A minibinder against a VOC domain-containing protein

The target was a VOC domain-containing protein from Actinomycetota, possibly a single domain of a longer chain. Its binding site lay across β-strands and adjoining loops, where aromatic and aliphatic side chains were interspersed with histidines and acidic residues.

Target sequence: MEIKGIVWVGTATDRYDEAVAFFRDVLGLDVFHESPNLTVLRTGSGEWVEVFGPGHEHFGEFDRGPVVEFLVDDVPAARAELEARGVAFLHEDHSWNGYTWAHFRGPDGNIYGITSGPYRGGEAA

Starting binder, 67 residues: GSFDWSEFKDNPKEAQRLRNIMLKHNIELTGSERNLLARHSPKDALAILGTIIRRKLEEQRRRREGQ

All structures and effects described here are predictions from a structural model and have not been verified by experiment.

The starting binder engaged the site mainly through its second and third helices and the loop between them. From helix 2, Leu36 lay against target Phe32, Val40 and Trp48, Ala38 met target Trp96 and Tyr99, and Arg39 formed a salt bridge with target Glu69. Helix 3 ran past target Phe32 and His33. Each trial made one mutation in the best design so far, called the reference, and was compared with it.

In the first trial, mutation of Ile48 to Arg in binder helix 3 was predicted to impair binding. The isoleucine had rested against target His33, whereas the arginine variant could not be placed on the target with confidence. A long, charged side chain probably made a poor substitute for this compact nonpolar contact. The starting design remained the reference.

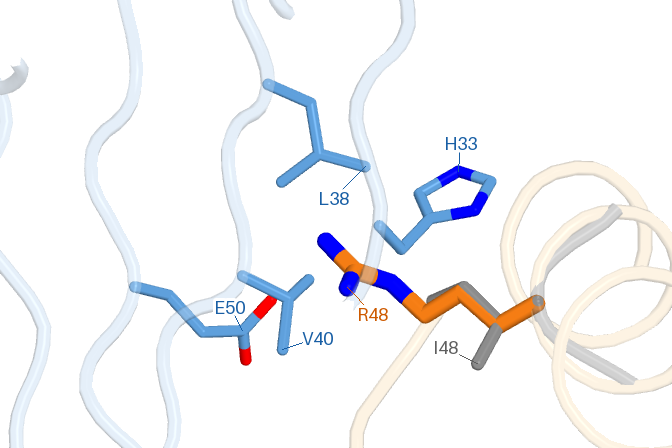
Ile48 to Arg, with the variant laid onto the earlier pose, showing the old side chain in gray, the new one in orange and target His33, Leu38, Val40 and Glu50 in blue. Dashes in these pictures mark polar contacts in a single prediction; the text goes by what most predictions agree on, which may be fewer bonds.

Changing Phe3 to Leu, in the binder's N-terminal loop, left predicted binding about the same. Both side chains only grazed target Asn97. Elsewhere, binder Ala45 gained contact with target Trp96, while binder Arg34 lost its packing against target Tyr99. The aromatic ring appeared dispensable in this setting, but the mutation offered no advantage and was not kept.

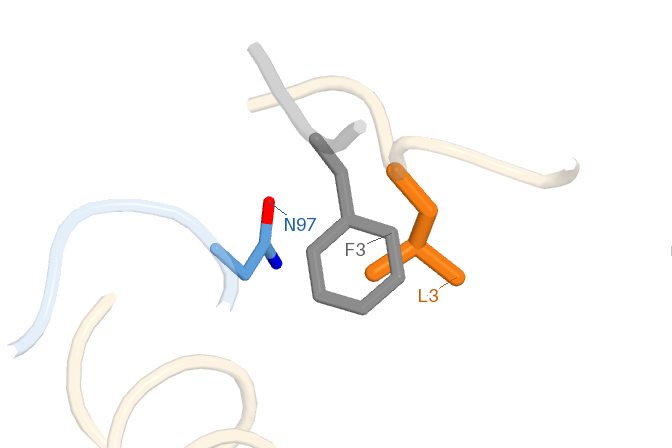
Phe3 to Leu, shown with target Asn97.

Predicted binding was essentially unchanged by mutation of Arg55 to Glu in helix 3. The arginine had formed a salt bridge with target Asp30, hydrogen-bonded to the backbone of target Val31 and Phe32, and leaned on Phe32. Glutamate preserved that packing and paired with target Arg42 instead. With partners of both signs within reach, one salt bridge may have compensated for the other. The reference retained Arg55.

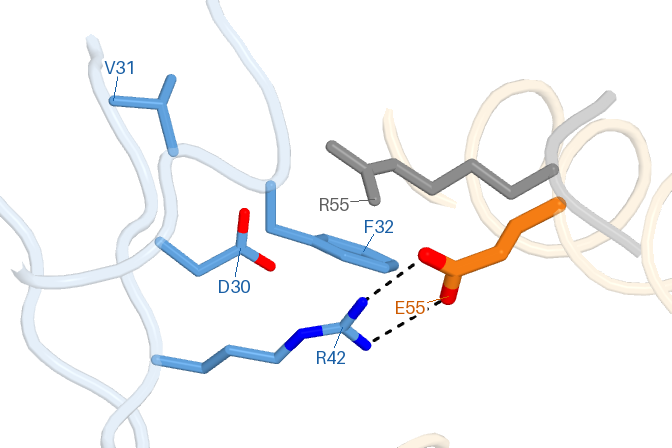
Arg55 to Glu, shown with target Asp30, Val31, Phe32 and Arg42.

Mutation of Leu37 to Lys in helix 2 was predicted to destabilize the complex. The leucine had made only marginal contact with target Trp96, yet no reliable binding arrangement emerged with lysine. So slight a contact did not explain the result, although leucine may also have supported the binder's own fold. The mutation was discarded.

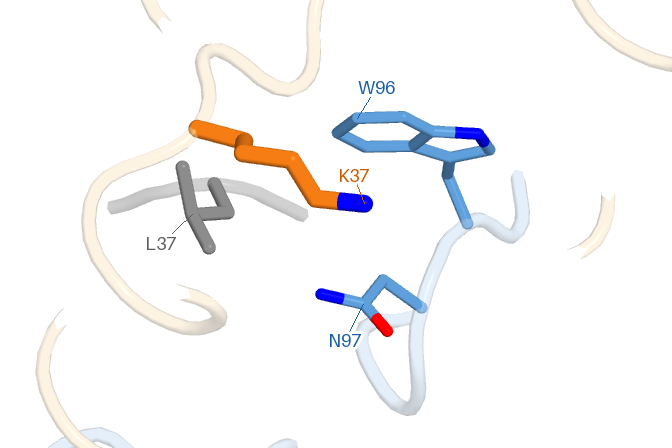
Leu37 to Lys, shown with target Trp96 and Asn97.

In helix 3, changing Ala47 to Ser had little effect on predicted binding. Alanine lay at the edge of contact with target His33, as did serine, whose hydroxyl gained no hydrogen bond to the target. This peripheral position seemed to accept either small residue, and alanine stayed.

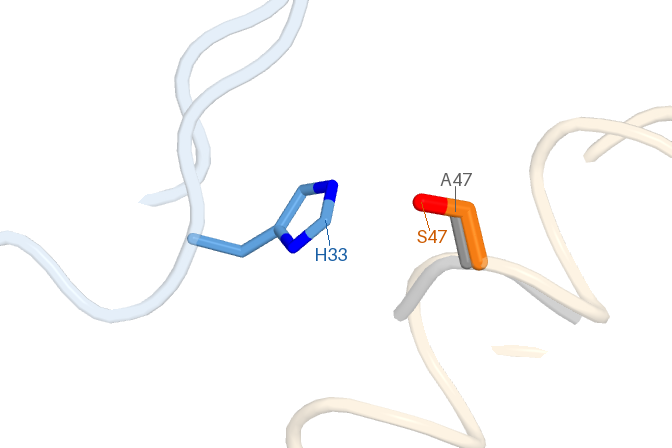
Ala47 to Ser, shown with target His33.

The mutation of Leu36 to Arg in helix 2 reduced predicted binding. Leucine had nestled among target Phe32, Val40 and Trp48, and with arginine the binder's position became uncertain. A branched hydrocarbon can shield such a patch from water, whereas a guanidinium group is costly to bury, which probably accounted for the loss. Leu36 was retained.

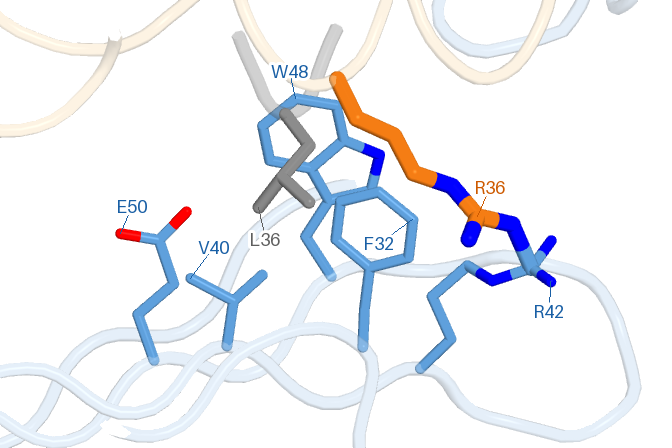
Leu36 to Arg, shown with target Phe32, Val40, Arg42, Trp48 and Glu50.

Changing Gly31 to Tyr, near the beginning of helix 2, was predicted to leave the stability of the complex much as it was. Glycine had skirted target Tyr99, Tyr119 and Glu123. The tyrosine ring reached Pro118 and Gly121 in a target loop, while binder Arg55 lost its hydrogen bond to the backbone of target Val31. The added packing was perhaps too peripheral to matter, or was offset by that loss. It was not carried forward.

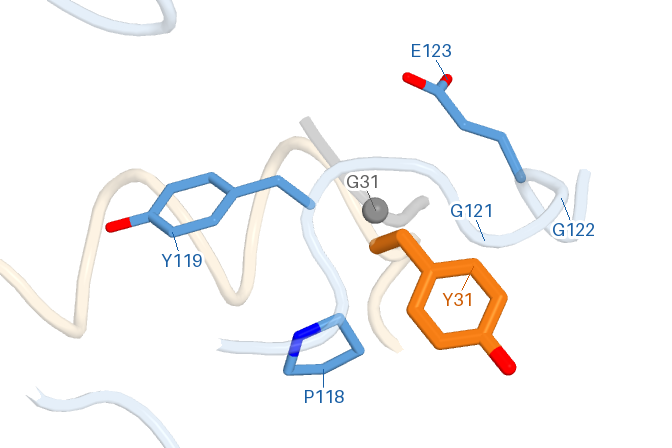
Gly31 to Tyr, shown with target Pro118, Tyr119, Gly121, Gly122 and Glu123.

A trial of Phe3 to Met in the N-terminal loop gave no appreciable change in predicted binding. Like phenylalanine and leucine, methionine merely brushed target Asn97. The position apparently discriminated little among these hydrophobic shapes, and the reference stood.

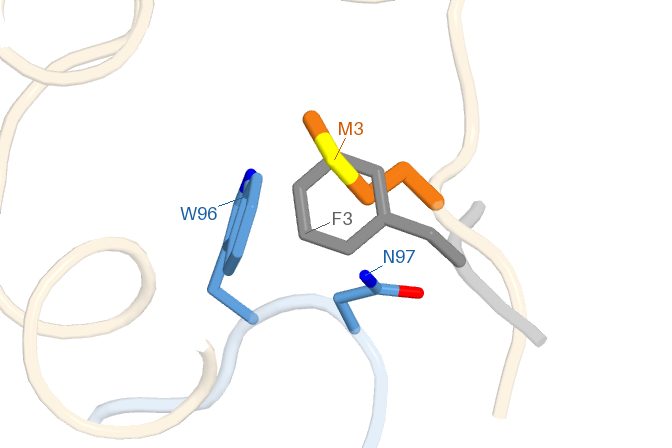
Phe3 to Met, shown with target Trp96 and Asn97.

With mutation of His40 to Pro, in the loop between helices 2 and 3, predicted binding stayed about level. Histidine had packed against target Leu38 and hydrogen-bonded to target Glu50. Proline gave up these interactions for a glancing contact with target Glu57, so the contacts alone did not account for the tolerance. A stiffer loop might have made up the difference. His40 was kept.

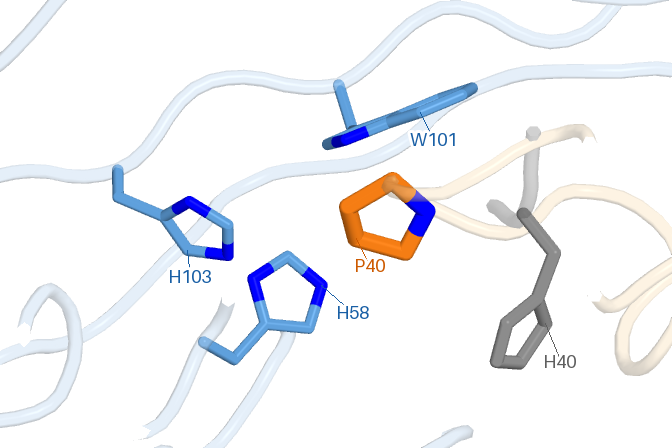
His40 to Pro, with the old binder laid onto the new pose, shown with target His58, Trp101 and His103.

Mutation of Ser2 to Pro in the N-terminal loop was predicted to improve binding. Serine had no persistent contact with the target, and proline only just reached target Asn97, too little to explain the gain. Because its ring restricts backbone rotation, proline may have helped to order this end of the binder. The variant became the reference.

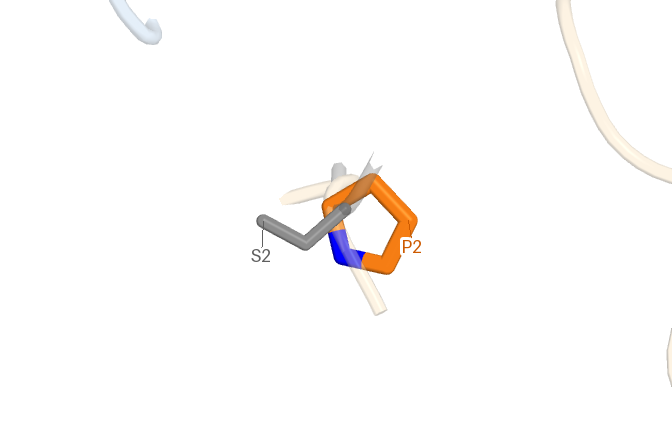
Ser2 to Pro, with no target residue close enough to be drawn.

Changing Glu33 to Gln in helix 2 was predicted to impair binding severely. Glutamate had only a faint contact with target Trp48, but the glutamine variant lacked a well-defined placement on the target. The side chains are nearly the same size, which suggested that the negative charge mattered, perhaps within the binder itself. The interface contacts offered no explanation, and Glu33 was retained.

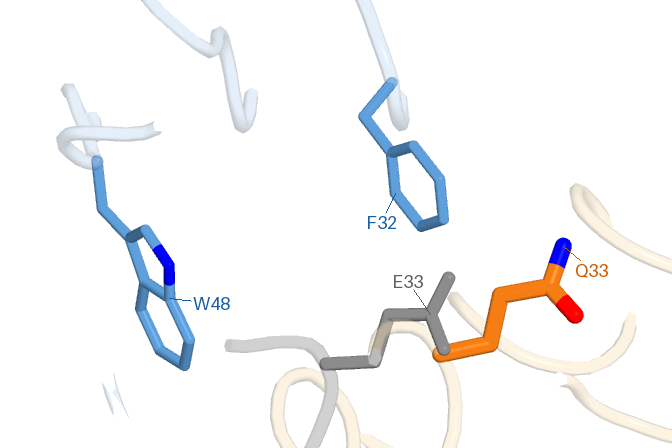
Glu33 to Gln, shown with target Phe32 and Trp48.

Predicted binding was reduced by mutation of Asp4 to Glu in the N-terminal loop. In the reference, aspartate lightly touched target Asn97, whereas glutamate held no lasting contact with the target. Since the charge was conserved, the extra methylene may have disturbed the local loop geometry, though the evidence from contacts was thin. The mutation was dropped.

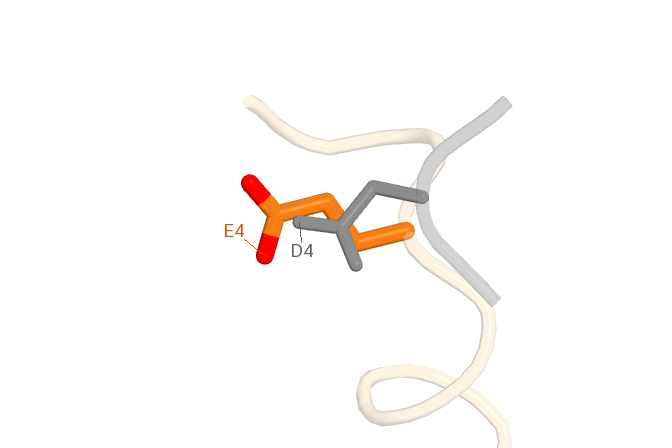
Asp4 to Glu, with the old binder laid onto the new pose and no target residue close enough to be drawn.

The mutation of Arg34 to Met in helix 2 was predicted to stabilize the complex greatly. Arginine had packed against target Tyr99, and methionine lay against both Tyr99 and Trp96. Its flexible, uncharged thioether side chain probably suited these aromatic rings better. Nearby, binder Asn35 gained a hydrogen bond to target Thr115, binder Leu36 reached target Glu50, and binder Arg39 met target Trp101, although the backbone of binder Gly31 lost a hydrogen bond to Tyr99. This design, carrying Pro2 and Met34, became the reference.

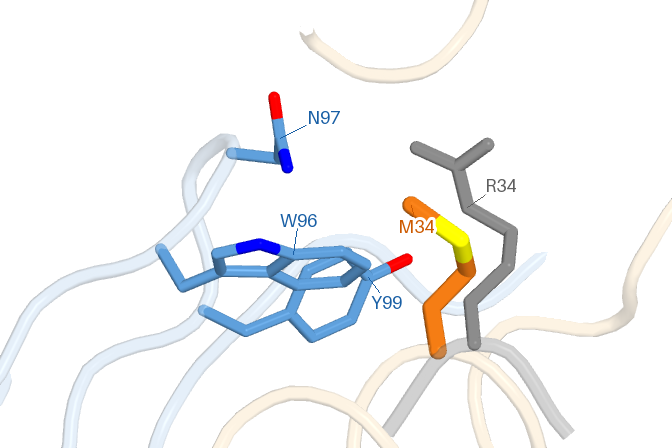
Arg34 to Met, shown with target Trp96, Asn97 and Tyr99.

Changing Leu36 to Asp in helix 2 sharply reduced predicted binding. In this reference, leucine had fitted against target Val40, Trp48 and Glu50, and with aspartate the complex could no longer be modelled confidently. A short carboxylate would cover less nonpolar surface and bring like charge toward Glu50. Together with the arginine trial, this pointed to a need for a hydrophobic residue, and leucine remained.

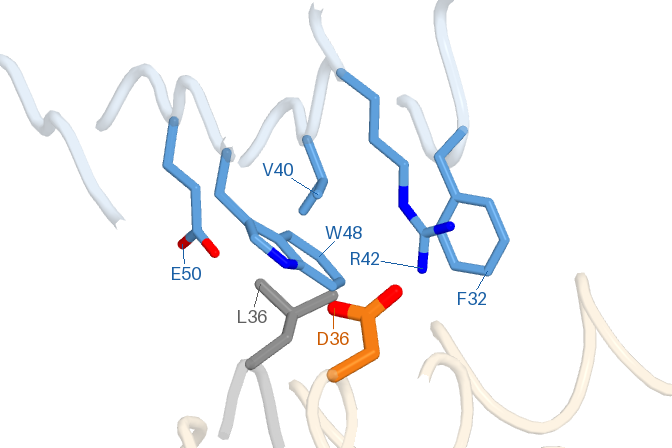
Leu36 to Asp, shown with target Phe32, Val40, Arg42, Trp48 and Glu50.

Mutation of Asn35 to Gln in helix 2 was predicted to impair binding. Asparagine had packed against target Tyr99 and hydrogen-bonded to target Thr115 and Tyr119. Glutamine lay against both tyrosines and kept the bond to Tyr119, but lost that to Thr115. The backbone of binder Gly31 regained its bond to Tyr99, while binder Arg39 parted from target Trp101. The longer amide may have crowded this part of the interface, and it was not adopted.

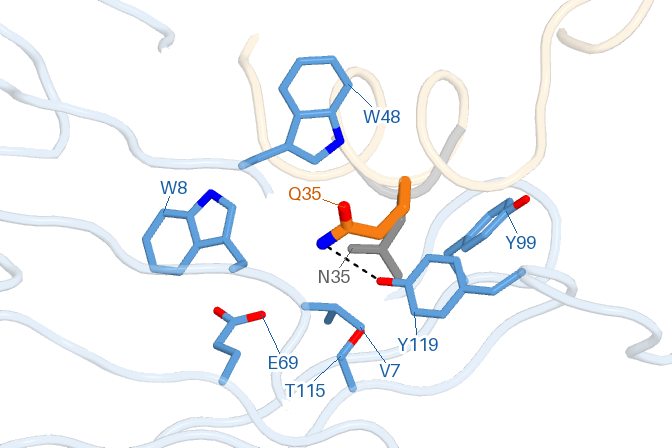
Asn35 to Gln, shown with target Val7, Trp8, Trp48, Glu69, Tyr99, Thr115 and Tyr119.

In the loop between helices 2 and 3, mutation of Ser41 to Arg was predicted to destabilize the complex markedly. Serine had scarcely touched target Glu57 in the reference. Arginine packed against that residue and formed a salt bridge with it, while binder Arg39 lost contact with target Trp101. An exposed ion pair often contributes little, and accommodating the large side chain may have strained the loop, but the size of the loss was not evident from the contacts. Ser41 stayed.

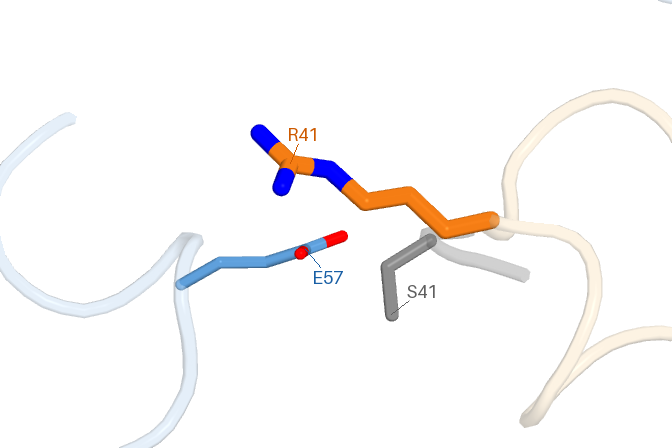
Ser41 to Arg, shown with target Glu57.

Changing Asn35 to Gly in helix 2 improved predicted binding. The side-chain hydrogen bonds to target Thr115 and Tyr119 disappeared, leaving only slight contact with target Tyr99 and Tyr119. In exchange, binder Ser32 formed a backbone-to-backbone hydrogen bond with Tyr119, the Gly31 backbone bonded to Tyr99, and Leu36 packed against target Phe32. The Gly31 bond had also appeared with glutamine, so it was unlikely to be the whole cause. More plausibly, removing the side chain let the helix settle closer to the target, consistent with the penalty for lengthening it. Gly35 joined the reference.

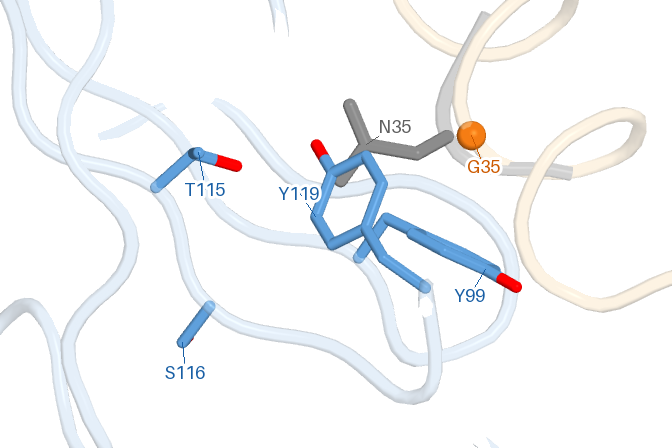
Asn35 to Gly, shown with target Tyr99, Thr115, Ser116 and Tyr119.

A trial of Leu37 to Phe in helix 2 gave reduced predicted binding. Leucine by now packed against target Trp96, and phenylalanine did likewise, so the contacts did not distinguish them. In view of the earlier lysine result, the position may have required leucine's size and shape as well as its hydrophobicity. The mutation was not kept.

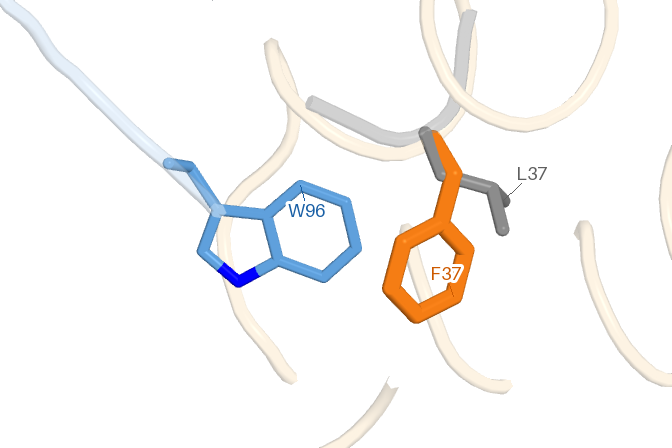
Leu37 to Phe, shown with target Trp96.

The best design overall combined Ser2 to Pro, Arg34 to Met and Asn35 to Gly. Its predicted binding was greatly improved over the start, and its interface was modelled with confidence.

Final binder: GPFDWSEFKDNPKEAQRLRNIMLKHNIELTGSEMGLLARHSPKDALAILGTIIRRKLEEQRRRREGQ

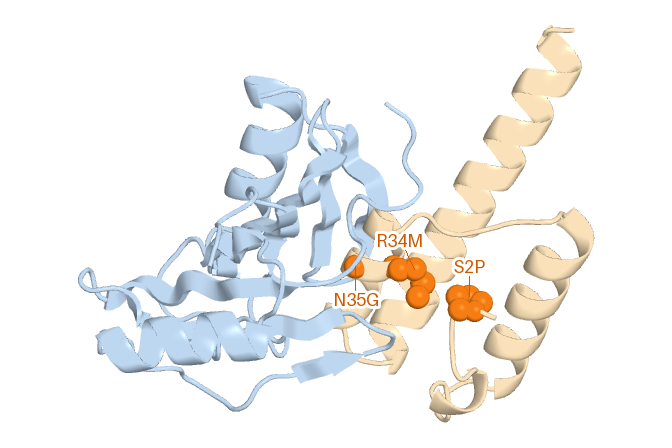
The whole final complex, with the target in pale blue, the binder in pale orange and the side chains that differ from the start as orange spheres.

Against this target, the predictions favored a closely seated helix 2 with nonpolar side chains facing the aromatic surface. Binder Leu36 covered target Phe32, Val40 and Trp48, while Met34, Leu37 and Ala38 gathered around target Trp96, with Met34 and Ala38 also meeting Tyr99. Glycine was the best residue tried at binder position 35, and proline was preferred to serine at position 2. Around this center, binder Ser32 hydrogen-bonded to target Arg42, Trp48 and Tyr119, binder Arg39 paired with target Glu69, and binder Asp44 bonded to target His56, although none of these was tested by mutation. On helix 3, Ile48, Thr51 and Ile52 supplied uncharged packing against target Phe32 and His33.

Binder positions 3, 31, 40, 47 and 55 tolerated the substitutions tried, without benefit. The predictions disfavored charge of either sign at position 36, lysine or phenylalanine at 37, arginine at 41 or 48, longer side chains at 4 and 35, and neutralizing Glu33. On the whole, they rewarded close nonpolar fit more than added bulk or an additional salt bridge.